# Side-chain replacements in a minibinder against a dioxygenase ferredoxin

The target is the ferredoxin subunit of the naphthalene 1,2-dioxygenase system.

Target sequence: MDWIKVASAQELSNDEAKTVNVAGRGIALYRIDDEFFATDGMCTHATALLSEGYVEDGCVECPLHQGRFDIRTGKAMCAPVTVDLRIHPVKREGDDIYVLSPASE

Starting binder sequence: SERKRKLKARIVHYAKLLRKKAEEAGVEGEDADRLSRVIDAFEGFEDGSMTAESIDPNGPEVELLRELIRIFADNEIIRSILELLLSIVIELLQ

Structure prediction before any mutation:
Amino acid sequence: MDWIKVASAQELSNDEAKTVNVAGRGIALYRIDDEFFATDGMCTHATALLSEGYVEDGCVECPLHQGRFDIRTGKAMCAPVTVDLRIHPVKREGDDIYVLSPASE
Amino acid sequence: SERKRKLKARIVHYAKLLRKKAEEAGVEGEDADRLSRVIDAFEGFEDGSMTAESIDPNGPEVELLRELIRIFADNEIIRSILELLLSIVIELLQ
């Protein structure tokens, strides 16, 4: 498993998200109350980037169908989404934000 | 109210997303001008240049949204954002 630098902390304000690349996968990176979190970048219900969704109260809204996910846990919170997002470990070292990528075996 | 503040924030967010998606789709000409007018109007909730009281449910902003939904019927991404905007605007006006 490798920690991959994906962003600097100043690239995101609170309640903002962006898509980052982690070993060829699109991952949504969020900043919530000055902490950083990561989920799969794609909504589980539709082909939509979660980084483009509205973020409030620790949740992200899918921009196509208004399904909501808890960003910290990945839990699907309401219809139409019923499948949880995968979450990915995040660490911060100074201004550098890293996401953990599984190493191949 | 807090409810209306959150609805306005959602409108601003999706108006900005609509601009991004229209640019990515290469929308040009009169259709781009019409999108820009509705986008500029709704982004105005952010700085107070637009208020809920200034929008008539049967007025030009809502009419333009409905027209744009028809114009972009075959562009699923743009149509979906326009439909979401319309639904949030209608909820704000209730």
């Amino acid at each position: 498993m490798d920690w991959i630098k994906v962003a600097s902390a100043q690239e995101l304000s609170n309640d903002e998200a962006k898509t980052v690349n982690v070993a060829g996968r699109g991952i949504a990176l969020y900043r919530i109350d000055d902490e950083f979190f990561a989920t799969d970048g794609m909504c589980t219900h539709a082909t939509a980037l979660l980084s483009e969704g509205y973020v409030e109260d620790g949740c992200v809204e899918c921009p196509l169908h208004q399904g909501r996910f808890d960003i910290r846990t990945g839990k699907a919170m309401c219809a139409p989404v019923t499948v949880d997002l995968r979450i990915h470990p995040v660490k911060r070292e100074g201004d550098d934000i890293y996401v953990l990528s599984p190493a191949s075996e | 109210s807090e409810r209306k503040r959150k609805l306005k924030a959602r409108i601003v967010h999706y108006a900005k997303l609509l601009r991004k998606k229209a640019e990515e789709a290469g929308v040009e000409g009169e259709d781009a001008d019409r999108l820009s007018r509705v986008i500029d109007a709704f982004e105005g909730f952010e700085d107070g240049s637009m208020t809920a009281e200034s929008i008539d449910p049967n007025g030009p902003e809502v009419e333009l949204l409905r027209e744009l939904i028809r114009i972009f019927a075959d562009n699923e991404i743009i149509r979906s954002i326009l439909e979401l905007l319309l639904s949030i605007v209608i909820e704000l006006l209730q």

All structures and outcomes below are computational predictions, not measurements, and real binding may differ.

## 1. Lys6Glu and Lys21Phe

With Lys6Glu and Lys21Phe in binder helix 1, the target is predicted to be engaged worse than by the starting design. Originally, Lys6 forms salt bridges with target Glu56 and Asp57, and Lys21 with target Glu52. The altered binder cannot be placed reliably. Removing positive charge opposite these acids is a plausible cause, although the replacements cannot be judged separately. The starting design remains the current lead.

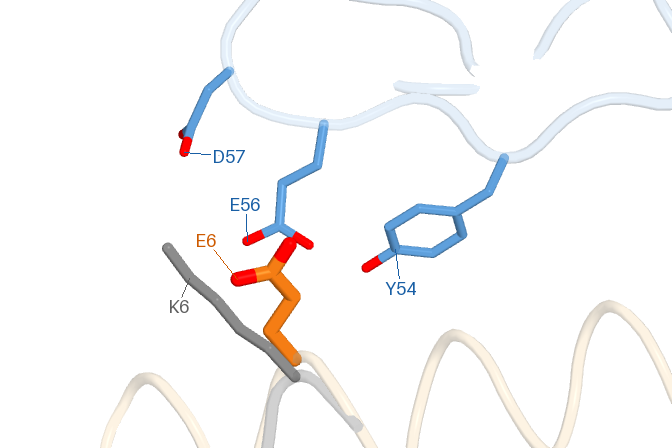
Lys6Glu is shown with the old side chain gray, the new one orange, and target Tyr54, Glu56 and Asp57 blue. Each close-up shows one of several predicted models, with close polar atoms joined by dashes; a bond that most other predictions lack is treated as absent in the text.

## 2. Ala9Leu

Versus the current lead, the Ala9Leu design is expected to bind about equally well. At this helix 1 position, both alanine and leucine rest against target Tyr54. The larger hydrophobic side chain finds no new partner and is not kept.

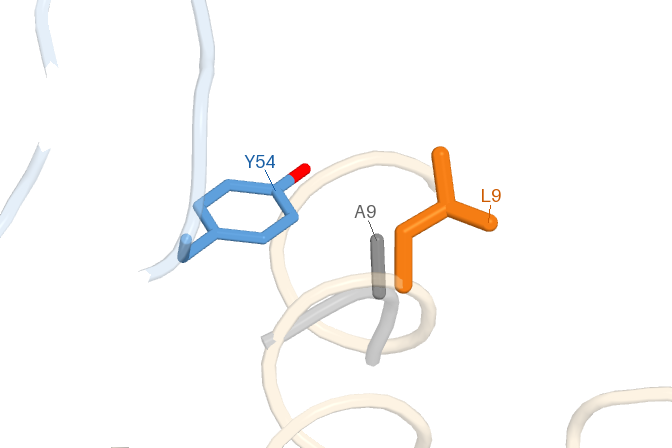
Ala9Leu is shown with target Tyr54.

## 3. Leu84Lys

With Leu84Lys applied in helix 4, predicted binding is enhanced. Leucine lies against target Gln66, whereas lysine forms a salt bridge with target Glu61 and hydrogen bonds to the target backbone at Cys62 and His65. A flexible side chain ending in a charged amine appears well matched to this cluster of carboxylate and carbonyl oxygens. This design becomes the current lead.

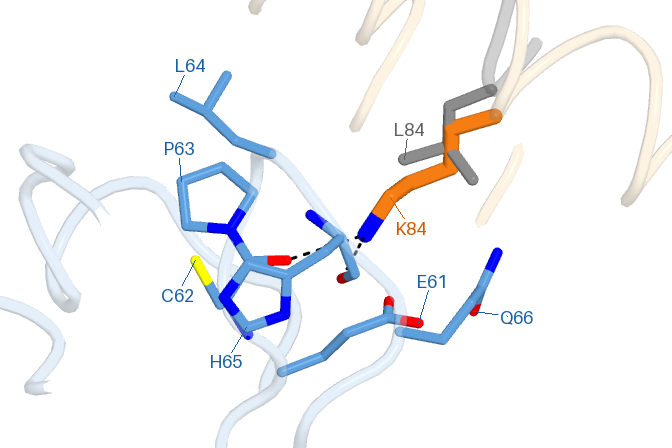
Leu84Lys is shown with target residues Glu61 through Gln66.

## 4. Lys21Thr

With Lys21Thr in place, the modelled binder engages the target far worse than the current lead does. Lys21 pairs with target Glu52 from helix 1, but the short, neutral threonine makes no lasting contact. Binder Tyr14 also loses a hydrogen bond to the backbone of target Tyr54. New packing between binder Lys84 and target His65 apparently cannot compensate, and Lys21 is retained.

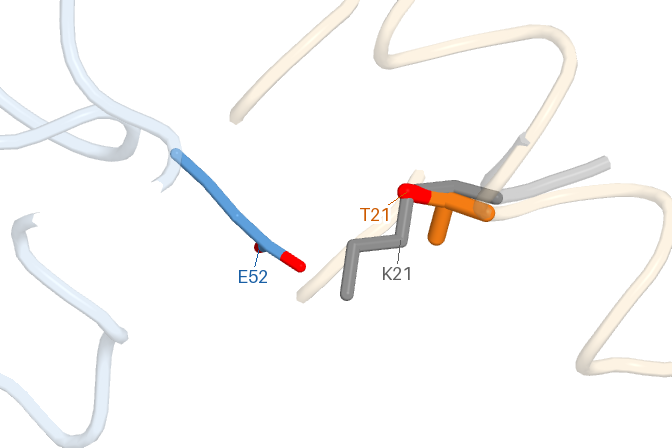
Lys21Thr is shown with target Glu52.

## 5. Ala9Arg and Arg10Val

Versus the current lead, the design with Ala9Arg and Arg10Val in helix 1 is predicted to bind worse. Arg9 exchanges packing against target Tyr54 for a salt bridge with target Glu56. Val10 still touches Tyr54 but cannot reproduce arginine's bridge to target Glu61.

Binder Lys6 also loses its bridges to target Glu56 and Asp57, and binder Tyr14 its bond to the Tyr54 backbone, while helix 4 gains contacts with target Leu64 and Gln66. The polar losses probably outweigh the gains, but neither replacement is isolated. Both are dropped.

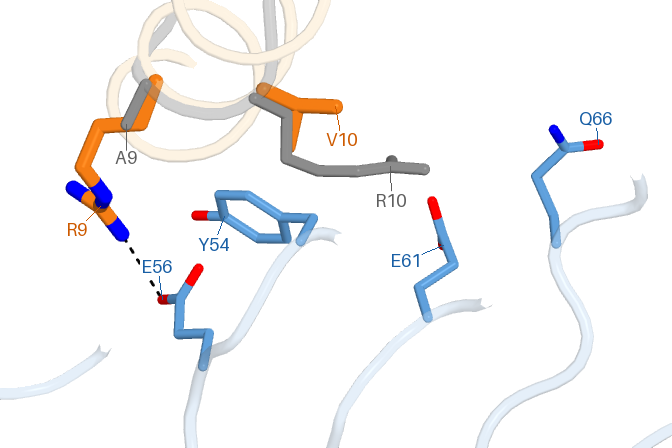
Ala9Arg and Arg10Val are shown with target Tyr54, Glu56, Glu61 and Gln66.

## 6. Leu17Lys

With Leu17Lys applied, computed binding is greatly reduced. Leu17, in helix 1, packs against target Glu52. Lysine might seem a natural partner for that acid, yet no dependable arrangement of the complex emerges, so there are no new contacts to explain the result. The position may need a nonpolar side chain, and leucine stays.

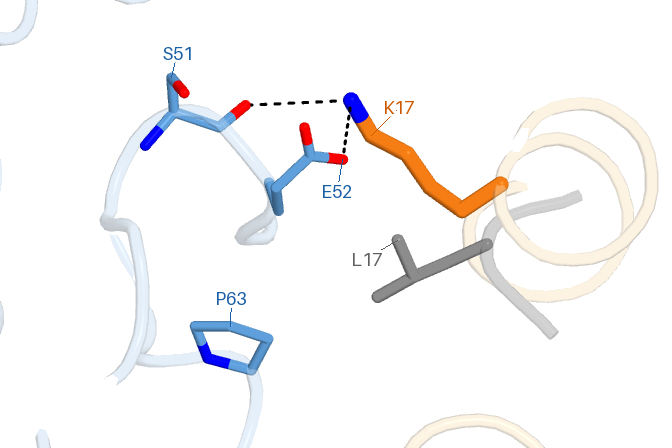
Leu17Lys is shown with target Ser51, Glu52 and Pro63.

## 7. Tyr14Trp

With Tyr14Trp in helix 1, the target is expected to be engaged better than by the current lead. Tyrosine packs against target Tyr54, Glu61 and Pro63, with hydrogen bonds to Glu61 and the Tyr54 backbone. Tryptophan gives up those bonds but keeps the packing and extends it to target Gly53.

Binder Leu17 and Ile77 now meet target Pro63, and Ile77 also meets target Leu64, while binder Lys6 and Ala9 lose their packing against target Glu56 and Tyr54, respectively. Broader nonpolar contact seems to outweigh these losses. Trp14 is carried forward.

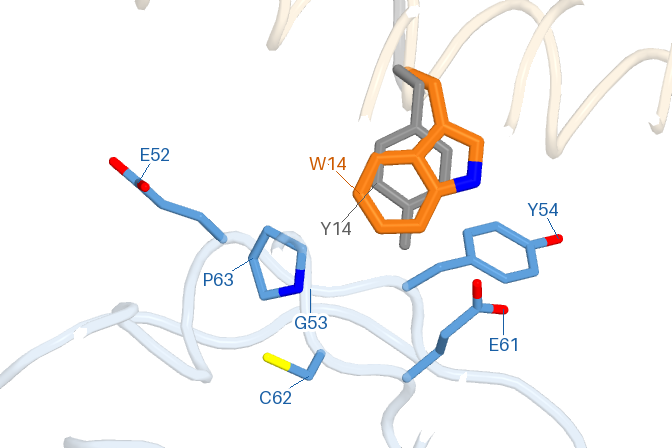
Tyr14Trp is shown with target Glu52 through Tyr54 and Glu61 through Pro63.

## 8. Lys6Arg and Ile77Met

Versus the current lead, the design combining Lys6Arg and Ile77Met is predicted to bind better. Lys6 by now only grazes the target, whereas Arg6 lies against target Glu56 and forms a salt bridge with target Asp57, perhaps through its longer reach. In helix 4, the flexible Met77 retains isoleucine's packing against target Pro63 and Leu64. The gain cannot be assigned to either replacement alone, and both enter the current lead.

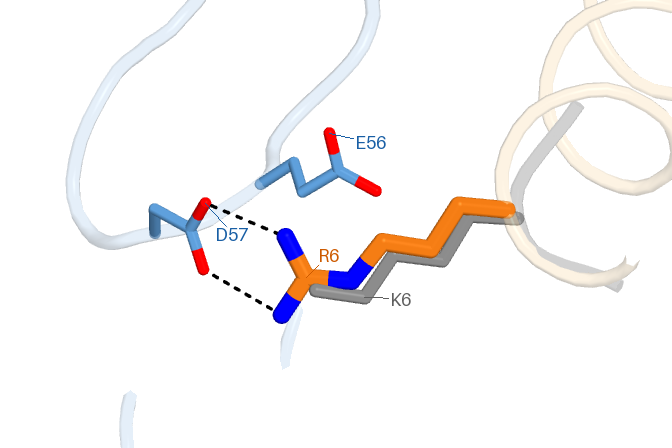
Lys6Arg is shown with target Glu56 and Asp57.

## 9. Lys21Thr

With Lys21Thr applied to the updated lead, predicted binding is reduced. The salt bridge to target Glu52 again disappears, and threonine offers no stable substitute. The penalty is less severe than in design 4, possibly because no other contact is lost here. Both results argue for a long, positive side chain, and Lys21 stays.

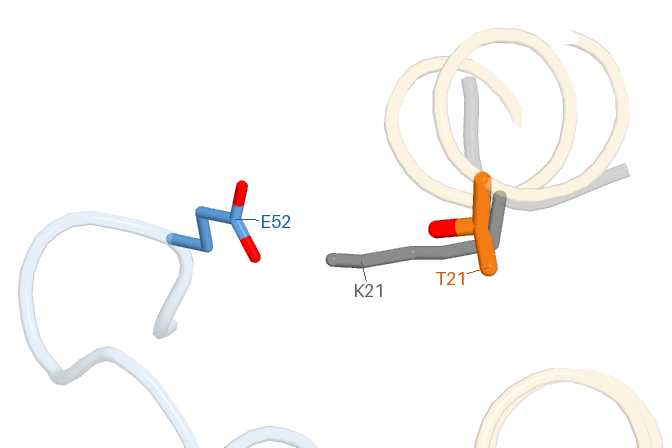
Lys21Thr is shown with target Glu52.

## 10. His13Tyr

With His13Tyr in place, modelled engagement of the target is worse than for the current lead. Both helix 1 residues make hydrogen bonds to the backbone of target Glu52 and Gly53 and pack against target Gly53 and Tyr54. The contacts therefore do not explain the decline, though the compact histidine ring may fit more comfortably. His13 is retained.

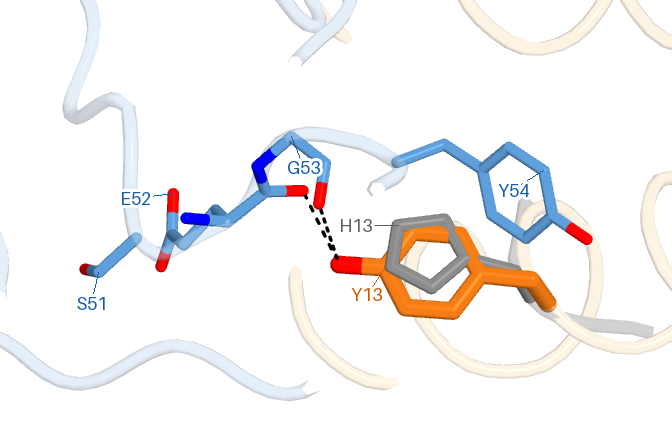
His13Tyr is shown with target Ser51 through Tyr54.

## 11. Glu76Trp

Versus the current lead, the Glu76Trp design is expected to bind worse. Glu76, in helix 4, rests against target Leu64, while tryptophan makes only glancing contact with it. The bulky, rigid ring seems unable to settle against the leucine, even though both are hydrophobic. The replacement is discarded.

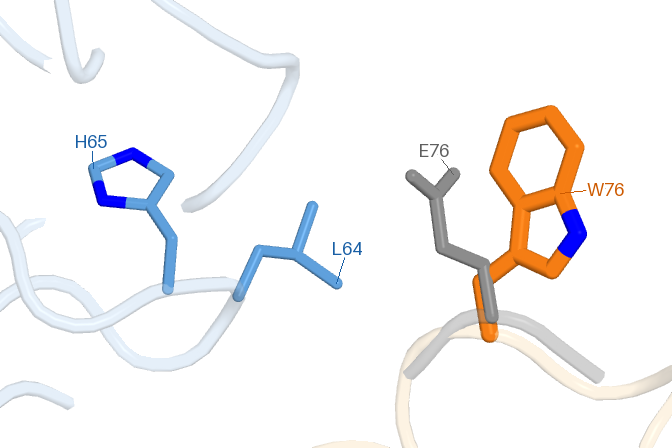
Glu76Trp is shown with target Leu64 and His65.

## 12. Lys84Ile

With Lys84Ile applied, computed binding is reduced. Isoleucine keeps contact with target Pro63 and adds target Gln66, but loses the salt bridge to target Glu61 and the hydrogen bonds to the target backbone at Cys62 and His65. Binder Ser80 also shifts a backbone hydrogen bond from target Leu64 to His65. As in design 3, an amine appears to suit this site better than a hydrocarbon, and Lys84 stays.

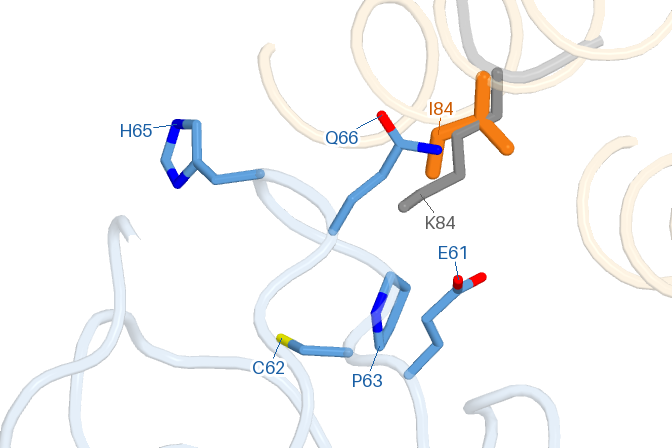
Lys84Ile is shown with target Glu61, Cys62, Pro63, His65 and Gln66.

## 13. Pro60Glu

With Pro60Glu in place, the target is predicted to be engaged about as well as by the current lead. Neither residue at this helix 3 position makes persistent contact with the target, which probably explains why a marked change in shape and charge matters so little. The current lead is unchanged.

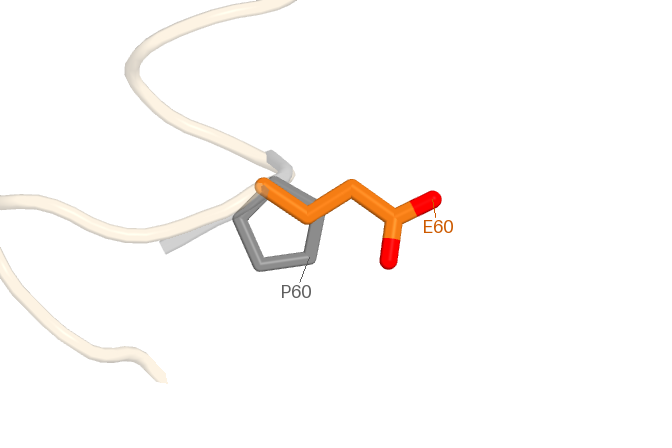
Pro60Glu is shown, with no target residue near enough to be drawn.

## 14. Ile81Val

Versus the current lead, the Ile81Val design is expected to bind about equally well. Both branched side chains only brush target Pro63 from helix 4, so removing one carbon probably costs little interface. Ile81 is kept.

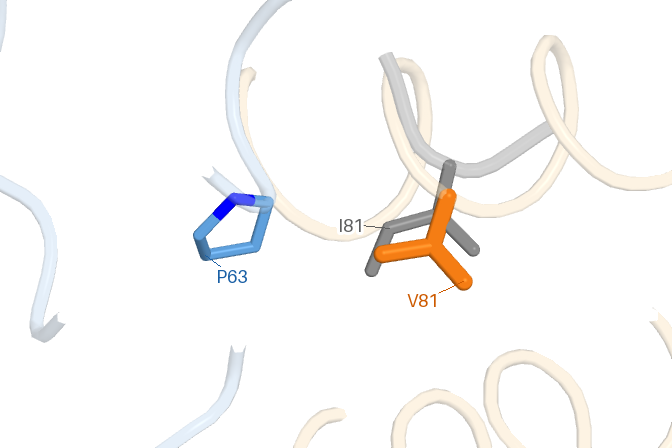
Ile81Val is shown with target Pro63.

## 15. His13Ser

With His13Ser applied, modelled binding is reduced. Serine still touches target Tyr54, but lacks histidine's packing against target Gly53 and its hydrogen bonds to the target backbone at Glu52 and Gly53. Binder Arg6 also loses its packing against target Glu56. Serine is probably too short, and since the larger tyrosine also fares worse, the site seems to favor histidine's size and geometry. His13 stays.

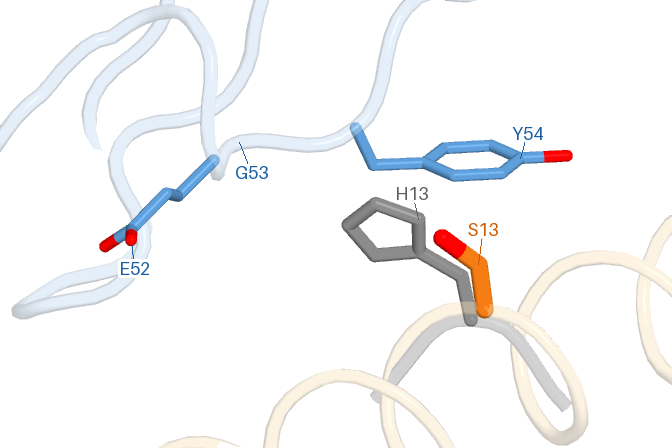
His13Ser is shown with target Glu52, Gly53 and Tyr54.

## 16. Ser80Pro

With Ser80Pro in helix 4, predicted engagement is worse than for the current lead. Serine makes hydrogen bonds to the backbone of target Pro63 and Leu64, whereas proline retains only the packing against Leu64. Binder Glu76 also loses its packing against Leu64, and binder Met77 against Pro63. Proline cannot donate a hydrogen bond and may distort the helix, which would account for these wider losses. It is not adopted.

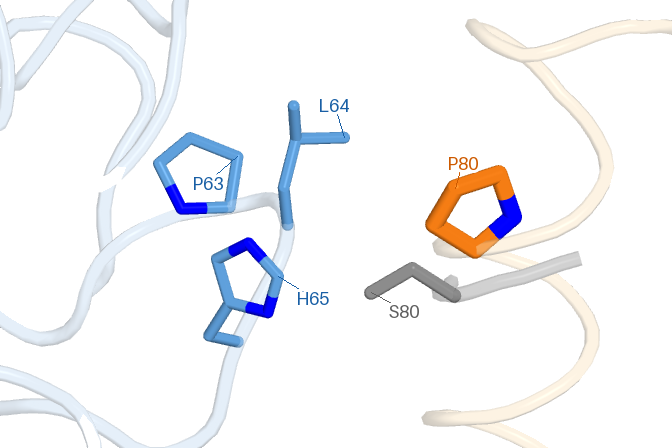
Ser80Pro is shown with target Pro63, Leu64 and His65.

## 17. His13Val and Trp14Asn

Versus the current lead, the design with His13Val and Trp14Asn is predicted to bind far worse. In the lead, His13 bonds to the target backbone, and Trp14 covers target Gly53, Tyr54, Glu61 and Pro63. The altered binder has no reliable placement. Valine's side chain cannot form hydrogen bonds and asparagine offers much less packing surface, so either or both may be responsible. Neither is kept.

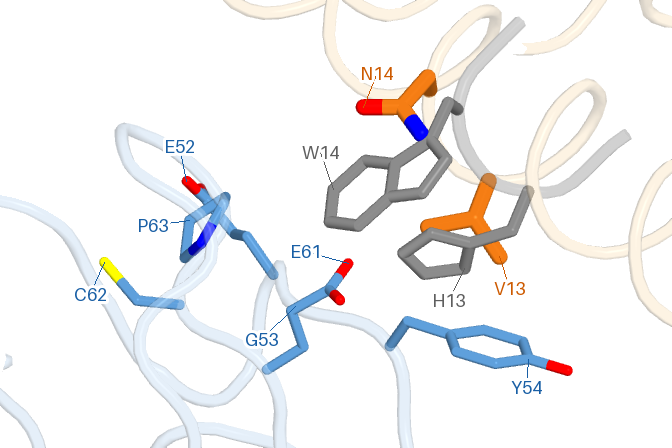
His13Val and Trp14Asn are shown with target Glu52 through Tyr54 and Glu61 through Pro63.

## Final design

The best design overall is design 8, which carries Lys6Arg, Tyr14Trp, Ile77Met and Leu84Lys. It is predicted to bind far better than the starting design, and its interface is modelled with confidence.

Final binder sequence: SERKRRLKARIVHWAKLLRKKAEEAGVEGEDADRLSRVIDAFEGFEDGSMTAESIDPNGPEVELLRELIRIFADNEMIRSILEKLLSIVIELLQ

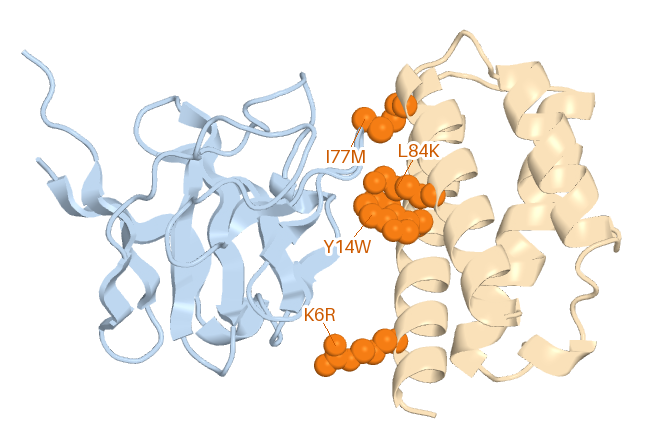
The whole final complex is shown with the target pale blue, the binder pale orange, and side chains that differ from the start as orange spheres.

## What the target wants from a binder

The predictions favor long, positive side chains opposite the target's acids: binder Arg6 for target Asp57, binder Arg10 and Lys84 for target Glu61, and binder Lys20 and Lys21 for target Glu52. The evidence is clearest for Lys21 and Lys84, each tested alone.

They also favor close packing, with the broad ring of binder Trp14 across target Gly53, Tyr54 and Pro63, a nonpolar Leu17 nearby in helix 1, and binder Glu76 and Met77 against target Leu64. Binder His13 and Ser80 supply hydrogen bonds to the target backbone and appear to need polar groups of suitable size.

The predictions argue against removing positive charge from the salt bridges, placing lysine at binder position 17, exchanging His13 for tyrosine or serine, or replacing His13 and Trp14 together with smaller residues. Tryptophan at position 76 and proline at 80 are also disfavored, while the replacements tested at 9, 60 and 81 make little predicted difference.